Designing a minibinder against a Bacillota alpha-glucosidase

A phenylalanine in a loop of the target offers its aromatic ring at one side of a site that also spans strands and helices. The target is an alpha-glucosidase from Bacillota, possibly a single domain of it, and the binder is a 72-residue miniprotein.

Target sequence: MLHTYRKLIQLRHEHDIVTYGSIEPLHMEHDKLFIYKRHYNEETWLIIANFSKESCEIPADINLEGEVMITNGTITGNQITGFGSIVIQQ

Starting binder: MKNYIKLIKMIDDIIDELAKNGVRASATYDEKTGELIDAVVEEEEEELDEEAEQLLKNFLIIMRNFLSPALQ

All structures and binding changes here are computed, and none is measured in the lab. That phenylalanine is target F83. Every edit is made in the binder, and each step is compared with the parent sequence, the best design up to that point.

If we make L7I/E51K/L55I/P69H, do we lose affinity?

Prediction: No, modelled affinity is kept, and the parent sequence stays. In the first helix, binder I7 retains leucine's contact with target F34 and adds M28. In the second, binder I55 still rests against target F83. Binder K51 lets go of F83, and H69 loses proline's faint contact with target T19. The two conservative swaps may preserve enough nonpolar contact, though no edit is tested alone.

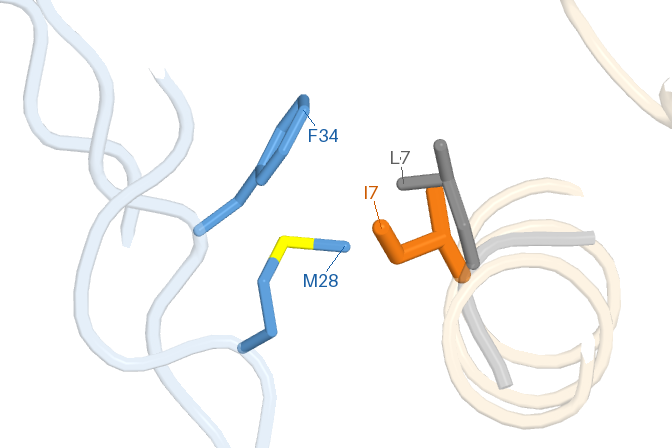
L7I beside target M28 and F34, with the old binder overlaid on the new pose, the old side chain gray, the new one orange and target residues blue. Each close-up shows one of several predicted models, with close polar atoms joined by dashes; the text follows the consensus of the predictions, so the two can differ.

Does M10D/Q54E/L60A/I61L compromise recognition of the target?

Prediction: Yes, predicted recognition is severely compromised, and the edits are dropped. In the parent sequence, M10, L60 and I61 lie against target F34, Y5 and the I70/S85 pair respectively, while Q54 hydrogen-bonds to target N72. The variant has no reliable placement. Adding acids while trimming or reshaping nonpolar side chains could be costly, but the blame cannot be divided.

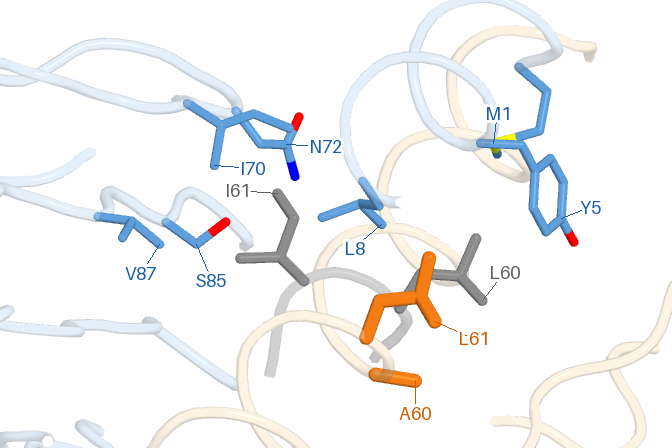
I61L and L60A overlaid on the earlier pose, near target Y5, L8, I70 and S85.

Suppose we introduce E43I. What happens to binding?

Prediction: Binding is expected to decrease, so E43 stays. This glutamate, in the binder's second strand, has no lasting contact with the target, yet the isoleucine variant cannot be positioned with confidence. The contacts do not explain the loss.

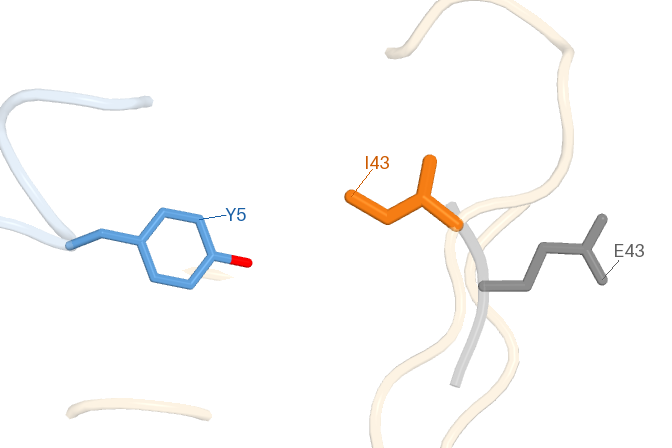
E43I overlaid on the earlier pose, near target Y5.

Say we engineer I61K into the binder. Gain, loss, or no real change in binding?

Prediction: A large computed loss, and I61 is retained. From the second helix, it nestles against target I70 and S85, whereas the lysine variant finds no dependable pose. Burying a charge where a branched hydrocarbon fits is a likely cause.

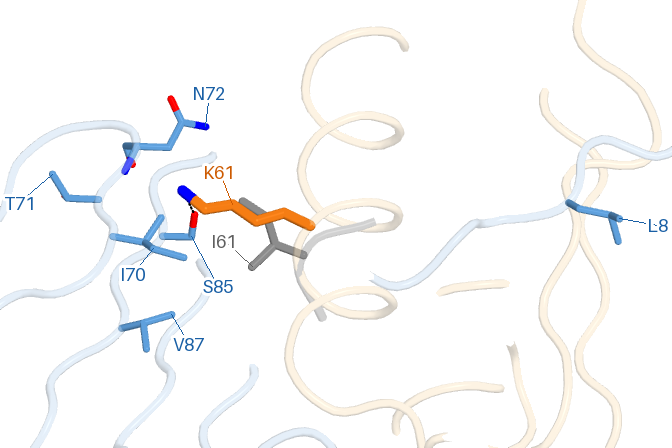
I61K with target L8, I70, N72, S85 and V87.

If we make D38S, does affinity fall?

Prediction: No, modelled affinity holds, and the edit is not adopted. Neither side chain engages the target from this strand position. Elsewhere, binder F66 gains target V18 while binder N65 loses its backbone hydrogen bond to target R38, among shifts that appear to balance out.

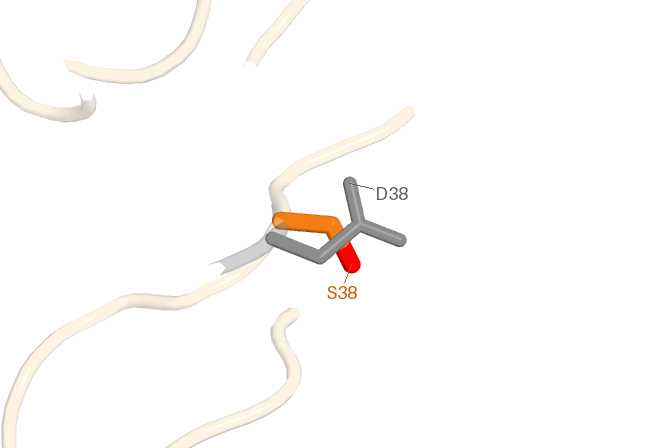
D38S, with no target residue close enough to draw.

Does L56M compromise recognition?

Prediction: No, recognition is expected to be unaffected, and the parent sequence stands. Leucine and methionine both reach target M1 from the second helix. They are similar in size and unbranched near the backbone, which may make them interchangeable here.

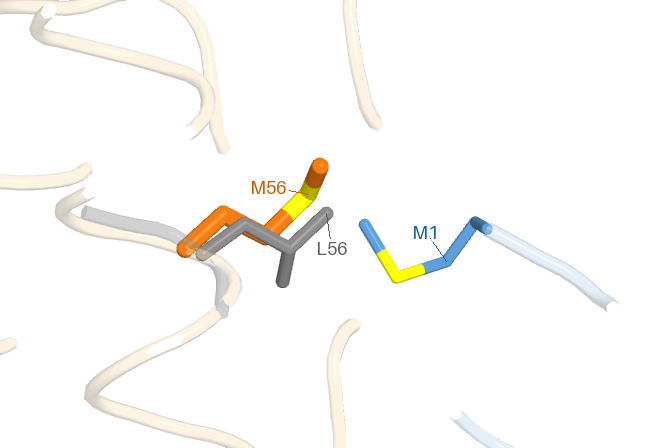
L56M beside target M1.

Suppose we introduce E51W. How does binding respond?

Prediction: Computed binding stays put, so tryptophan is not kept. Binder E51 touches only target F83, and the larger ring adds K53 and G82. Meanwhile, binder N58 loses its hydrogen bond to target S85. Covering more surface here brings no evident net benefit.

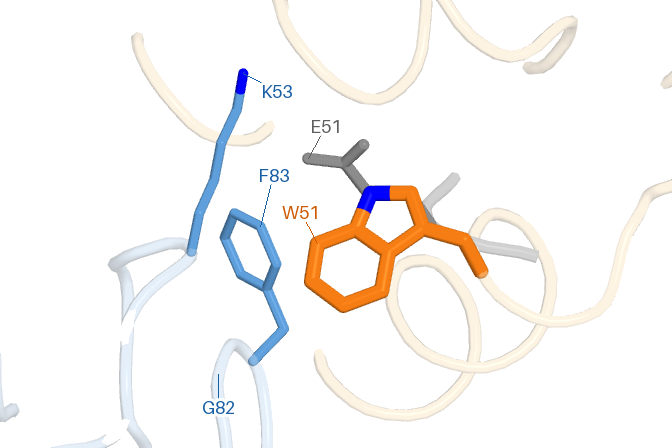
E51W with target K53, G82 and F83.

Say we engineer E44K. Gain, loss, or no real change?

Prediction: No real change in modelled binding, and E44 remains. This loop glutamate only grazes target Y5, and lysine makes no consistent contact. The position is probably too peripheral for a charge reversal to matter.

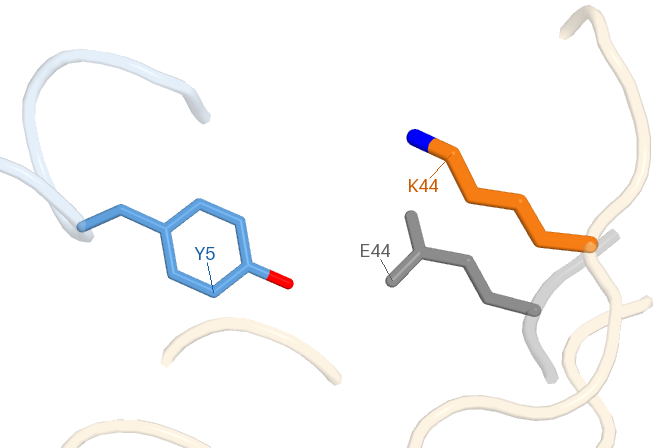
E44K near target Y5.

If we make E51D, do we lose affinity?

Prediction: No, expected affinity is kept, as is the parent sequence. The shorter acid no longer reaches target F83. Together with the lysine and tryptophan variants, this suggests that binder position 51 contributes little.

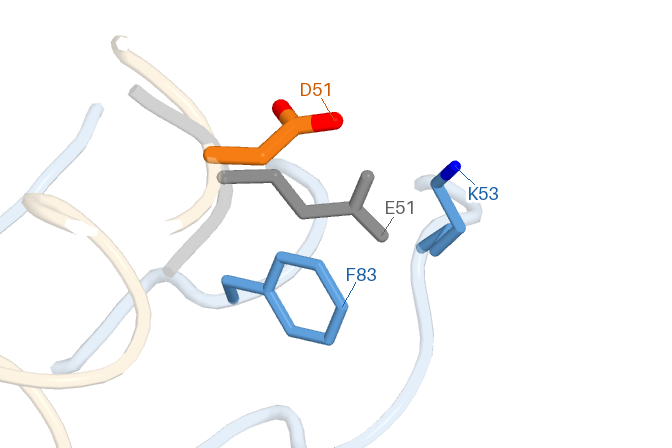
E51D near target K53 and F83.

Does L7Q/I14L/Q54I/N65F compromise recognition?

Prediction: No, predicted recognition improves, and this becomes the parent sequence. Binder N65 touches target I47 and makes a backbone hydrogen bond to R38. Phenylalanine keeps both, adds a backbone bond to Y36, and settles among target L8, V18, W45 and V87, a hydrophobic pocket that should suit a ring better than a small amide.

Binder L14 adds target F83 to the existing F51 contact. Binder I54 also meets F83, giving up glutamine's side-chain hydrogen bond to target N72 but keeping the backbone one. Binder Q7 stays against target F34. The pocket filling is a plausible contributor, but the gain belongs to the edits as a set.

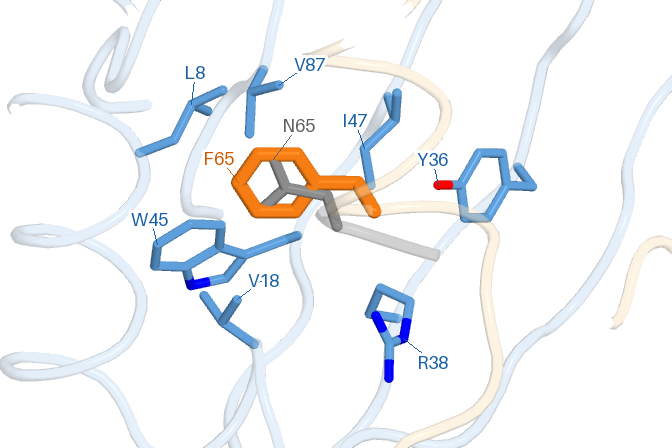
N65F among target L8, V18, Y36, R38, W45, I47 and V87.

Suppose we introduce R64F. What happens to binding?

Prediction: Modelled binding increases, and F64 is carried forward. Binder R64 lies against target L8, R12 and V18, putting two positive charges close together. Phenylalanine contacts L8, I9 and R12 without that repulsion. The L56M and E51W variants also lose the close charge pairing yet gain nothing, so the ring's fit against this target helix probably matters too.

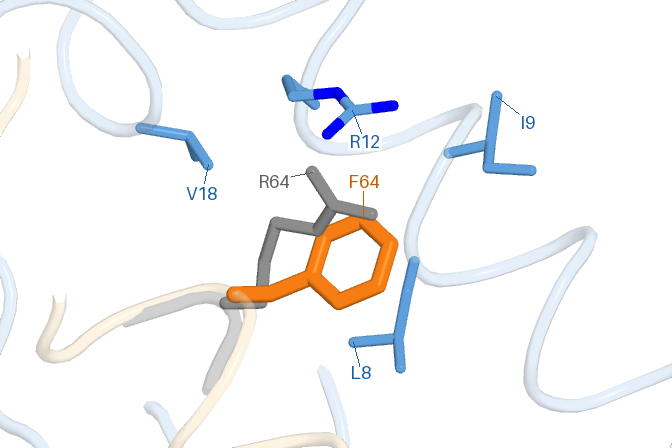
R64F with target L8, I9, R12 and V18.

Say we engineer D16K. Gain, loss, or no real change?

Prediction: No real change is computed, and D16 stays. Neither charge engages the target from this spot on the first helix, which likely explains the tolerance.

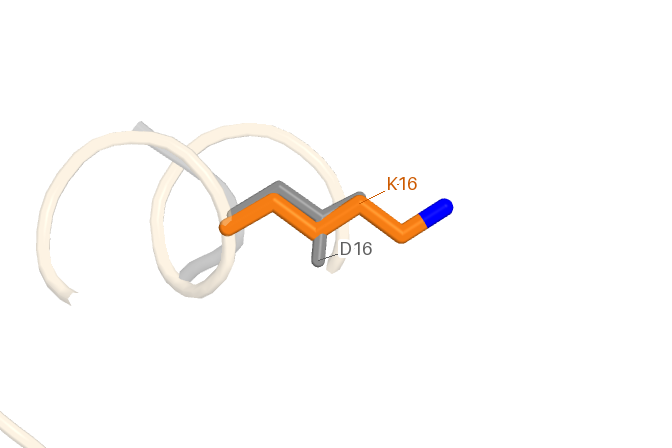
D16K, with no target residue within drawing range.

If we make V41A, do we lose affinity?

Prediction: No, we gain predicted affinity, and A41 joins the parent sequence. Valine and alanine both just brush target Y5 from the second strand, so direct contact does not explain the gain. Elsewhere, binder E43, N58 and I62 pick up target M1, F83 and A49 respectively, while binder E44 loses a hydrogen bond to Y5. The smaller side chain may let the binder settle differently.

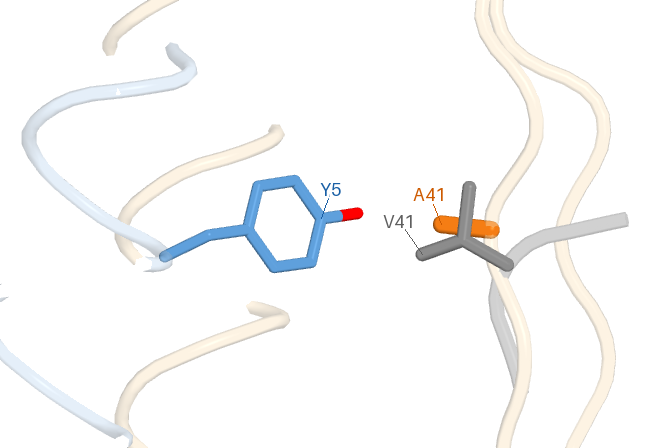
V41A near target Y5.

Does Y4H compromise recognition?

Prediction: Yes, modelled recognition suffers badly, and Y4 is retained. From the binder's opening loop, tyrosine spans target P25 and M28, while histidine keeps only M28. Binder Q7 also loses its hydrogen bond to the M28 backbone. The smaller, more polar ring seems a poor cover for this nonpolar patch.

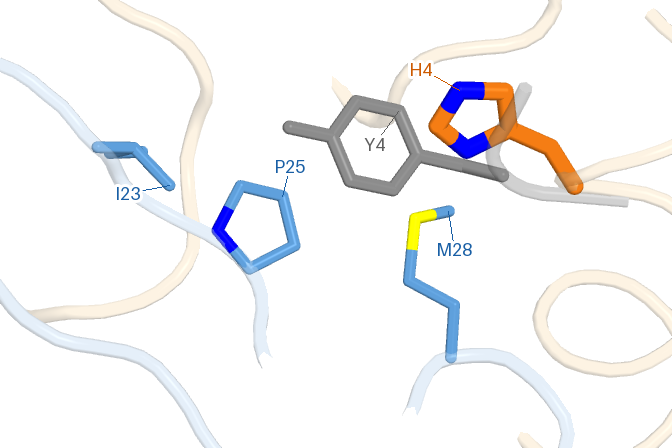
Y4H with target I23, P25 and M28.

Suppose we introduce M10N. How does binding respond?

Prediction: Binding is expected to decrease, so M10 stays. In the first helix, it lies against target D31, K32 and F51. Asparagine touches F34 and F51 and hydrogen-bonds to K32 and the D31 backbone, while binder Y4 slips off target P25. The new bonds apparently fail to repay the loss of a long nonpolar side chain, perhaps because an amide must shed water to make them.

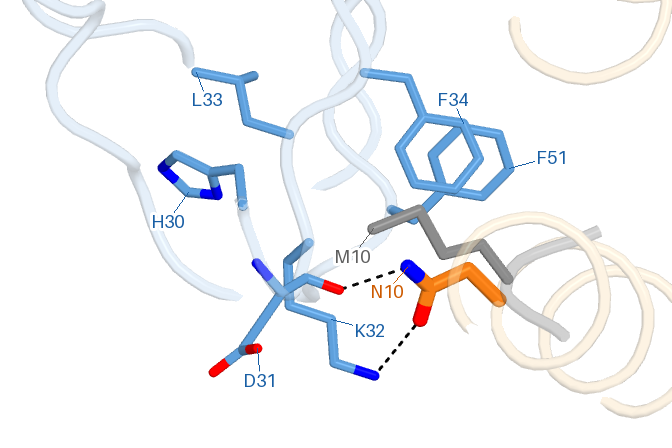
M10N among target D31, K32, F34 and F51.

Say we engineer F66L. Gain, loss, or no real change?

Prediction: A large loss in computed binding, and F66 is kept. Late in the second helix, its ring contacts target I23, F34 and Y36. Leucine preserves the aromatic neighbors and the backbone hydrogen bond to Y36 but misses I23. Hydrophobicity alone seems insufficient where a ring's reach and flat shape fit.

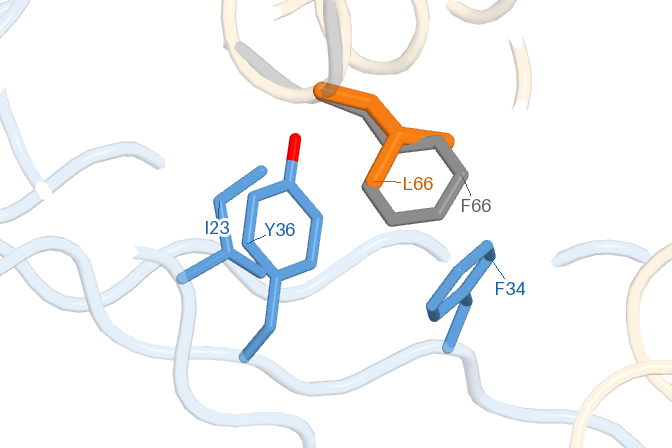
F66L with target I23, F34 and Y36.

If we make K2I, does affinity fall?

Prediction: No, modelled affinity rises, and I2 enters the parent sequence. In the opening loop, lysine touches target P25, while isoleucine covers both P25 and M28. This is the patch under binder Y4, and it again appears to favor nonpolar cover. The binder's tail also gains contacts with target Y20, G21 and Y40.

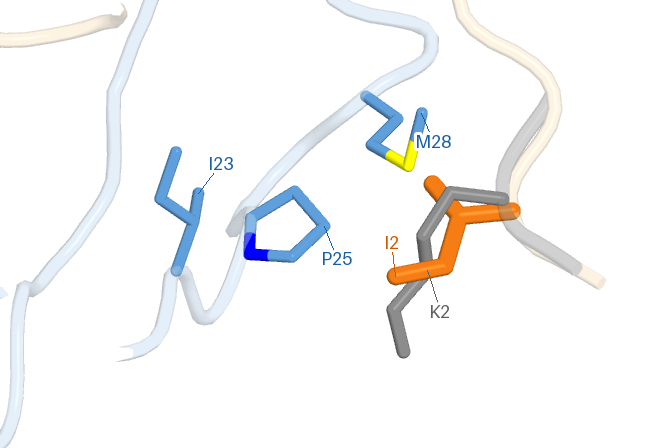
K2I with target I23, P25 and M28.

Does S68K compromise recognition?

Prediction: No, computed recognition improves, and K68 is adopted. Serine, in the binder's tail, skims target R38, and lysine has no stable partner. Binder P69 now meets target S22 and I23, and binder N58 regains its hydrogen bond to target S85, although binder L67 loses a backbone bond to R38. The benefit may be indirect, through repositioning of the tail.

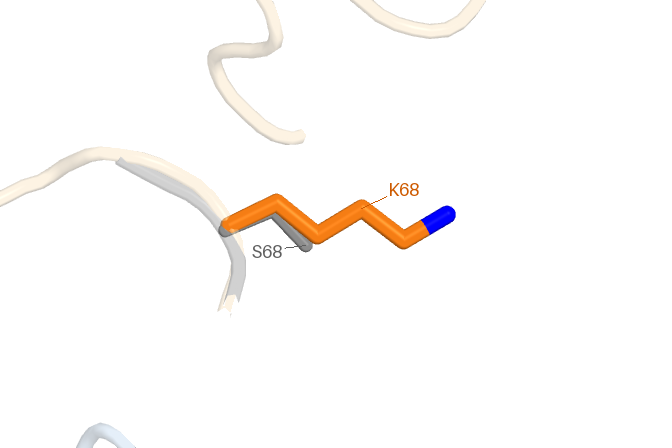
S68K, with no target residue near enough to show.

Suppose we introduce L56I. What happens to binding?

Prediction: Modelled binding decreases, and L56 stays. Both side chains touch target M1, but binder E53 loses its M1 contact, N58 its bond to target S85, and P69 its contact with target S22. Since methionine is tolerated in an earlier parent sequence, isoleucine's branching next to the backbone, less favorable in a helix, may be responsible.

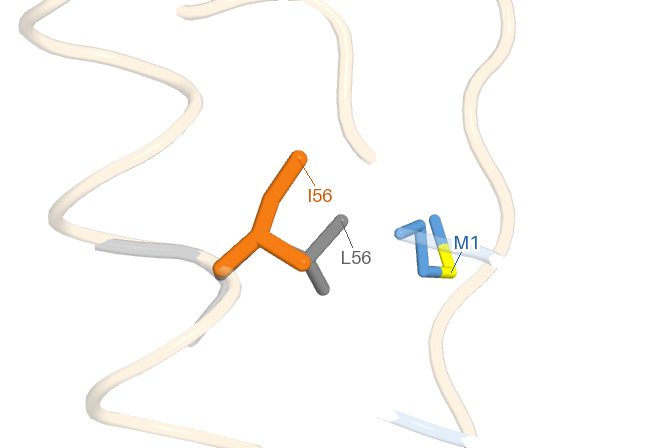
L56I beside target M1.

The best design overall carries K2I/L7Q/I14L/V41A/Q54I/R64F/N65F/S68K. It is predicted to bind far better than the starting binder, with a confidently modelled interface.

Final binder: MINYIKQIKMIDDLIDELAKNGVRASATYDEKTGELIDAVAEEEEEELDEEAEILLKNFLIIMFFFLKPALQ

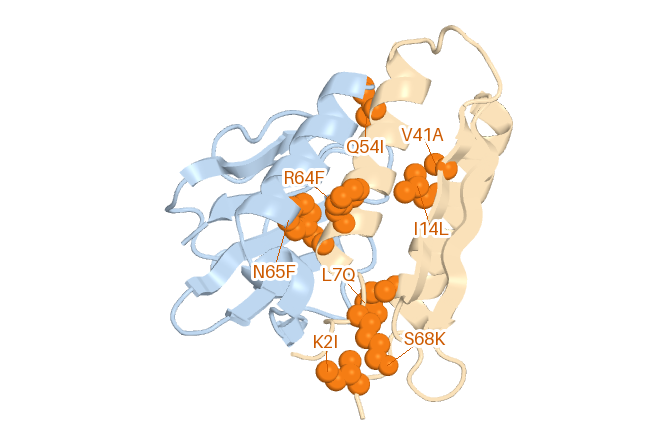
The final complex, with the target pale blue, the binder pale orange and side chains that differ from the start as orange spheres.

The predictions favor a largely hydrophobic interface centered on the binder's second helix. They favor I61 against target I70 and S85, F64 along target L8, I9 and R12, and F66 across target I23, F34 and Y36. Binder F65 fills the neighboring pocket, and L14 and I54 meet target F83, though these are tested only as part of a group. At the other end of the site, binder I2 and Y4 cover target P25 and M28, and a nonpolar M10 rests on target F51. Hydrogen bonds from binder Q7, N58, F65 and F66 accompany this packing.

The predictions argue against lysine at binder position 61, arginine at 64, smaller replacements for Y4 or F66, asparagine at 10, and isoleucine at 43 or 56. Binder positions 16, 38, 44 and 51 tolerate the edits tried, while alanine at 41 and lysine at 68 are favored despite little or no direct contact. Above all, the modelled target prefers well-fitted nonpolar and aromatic side chains over its hydrophobic patches.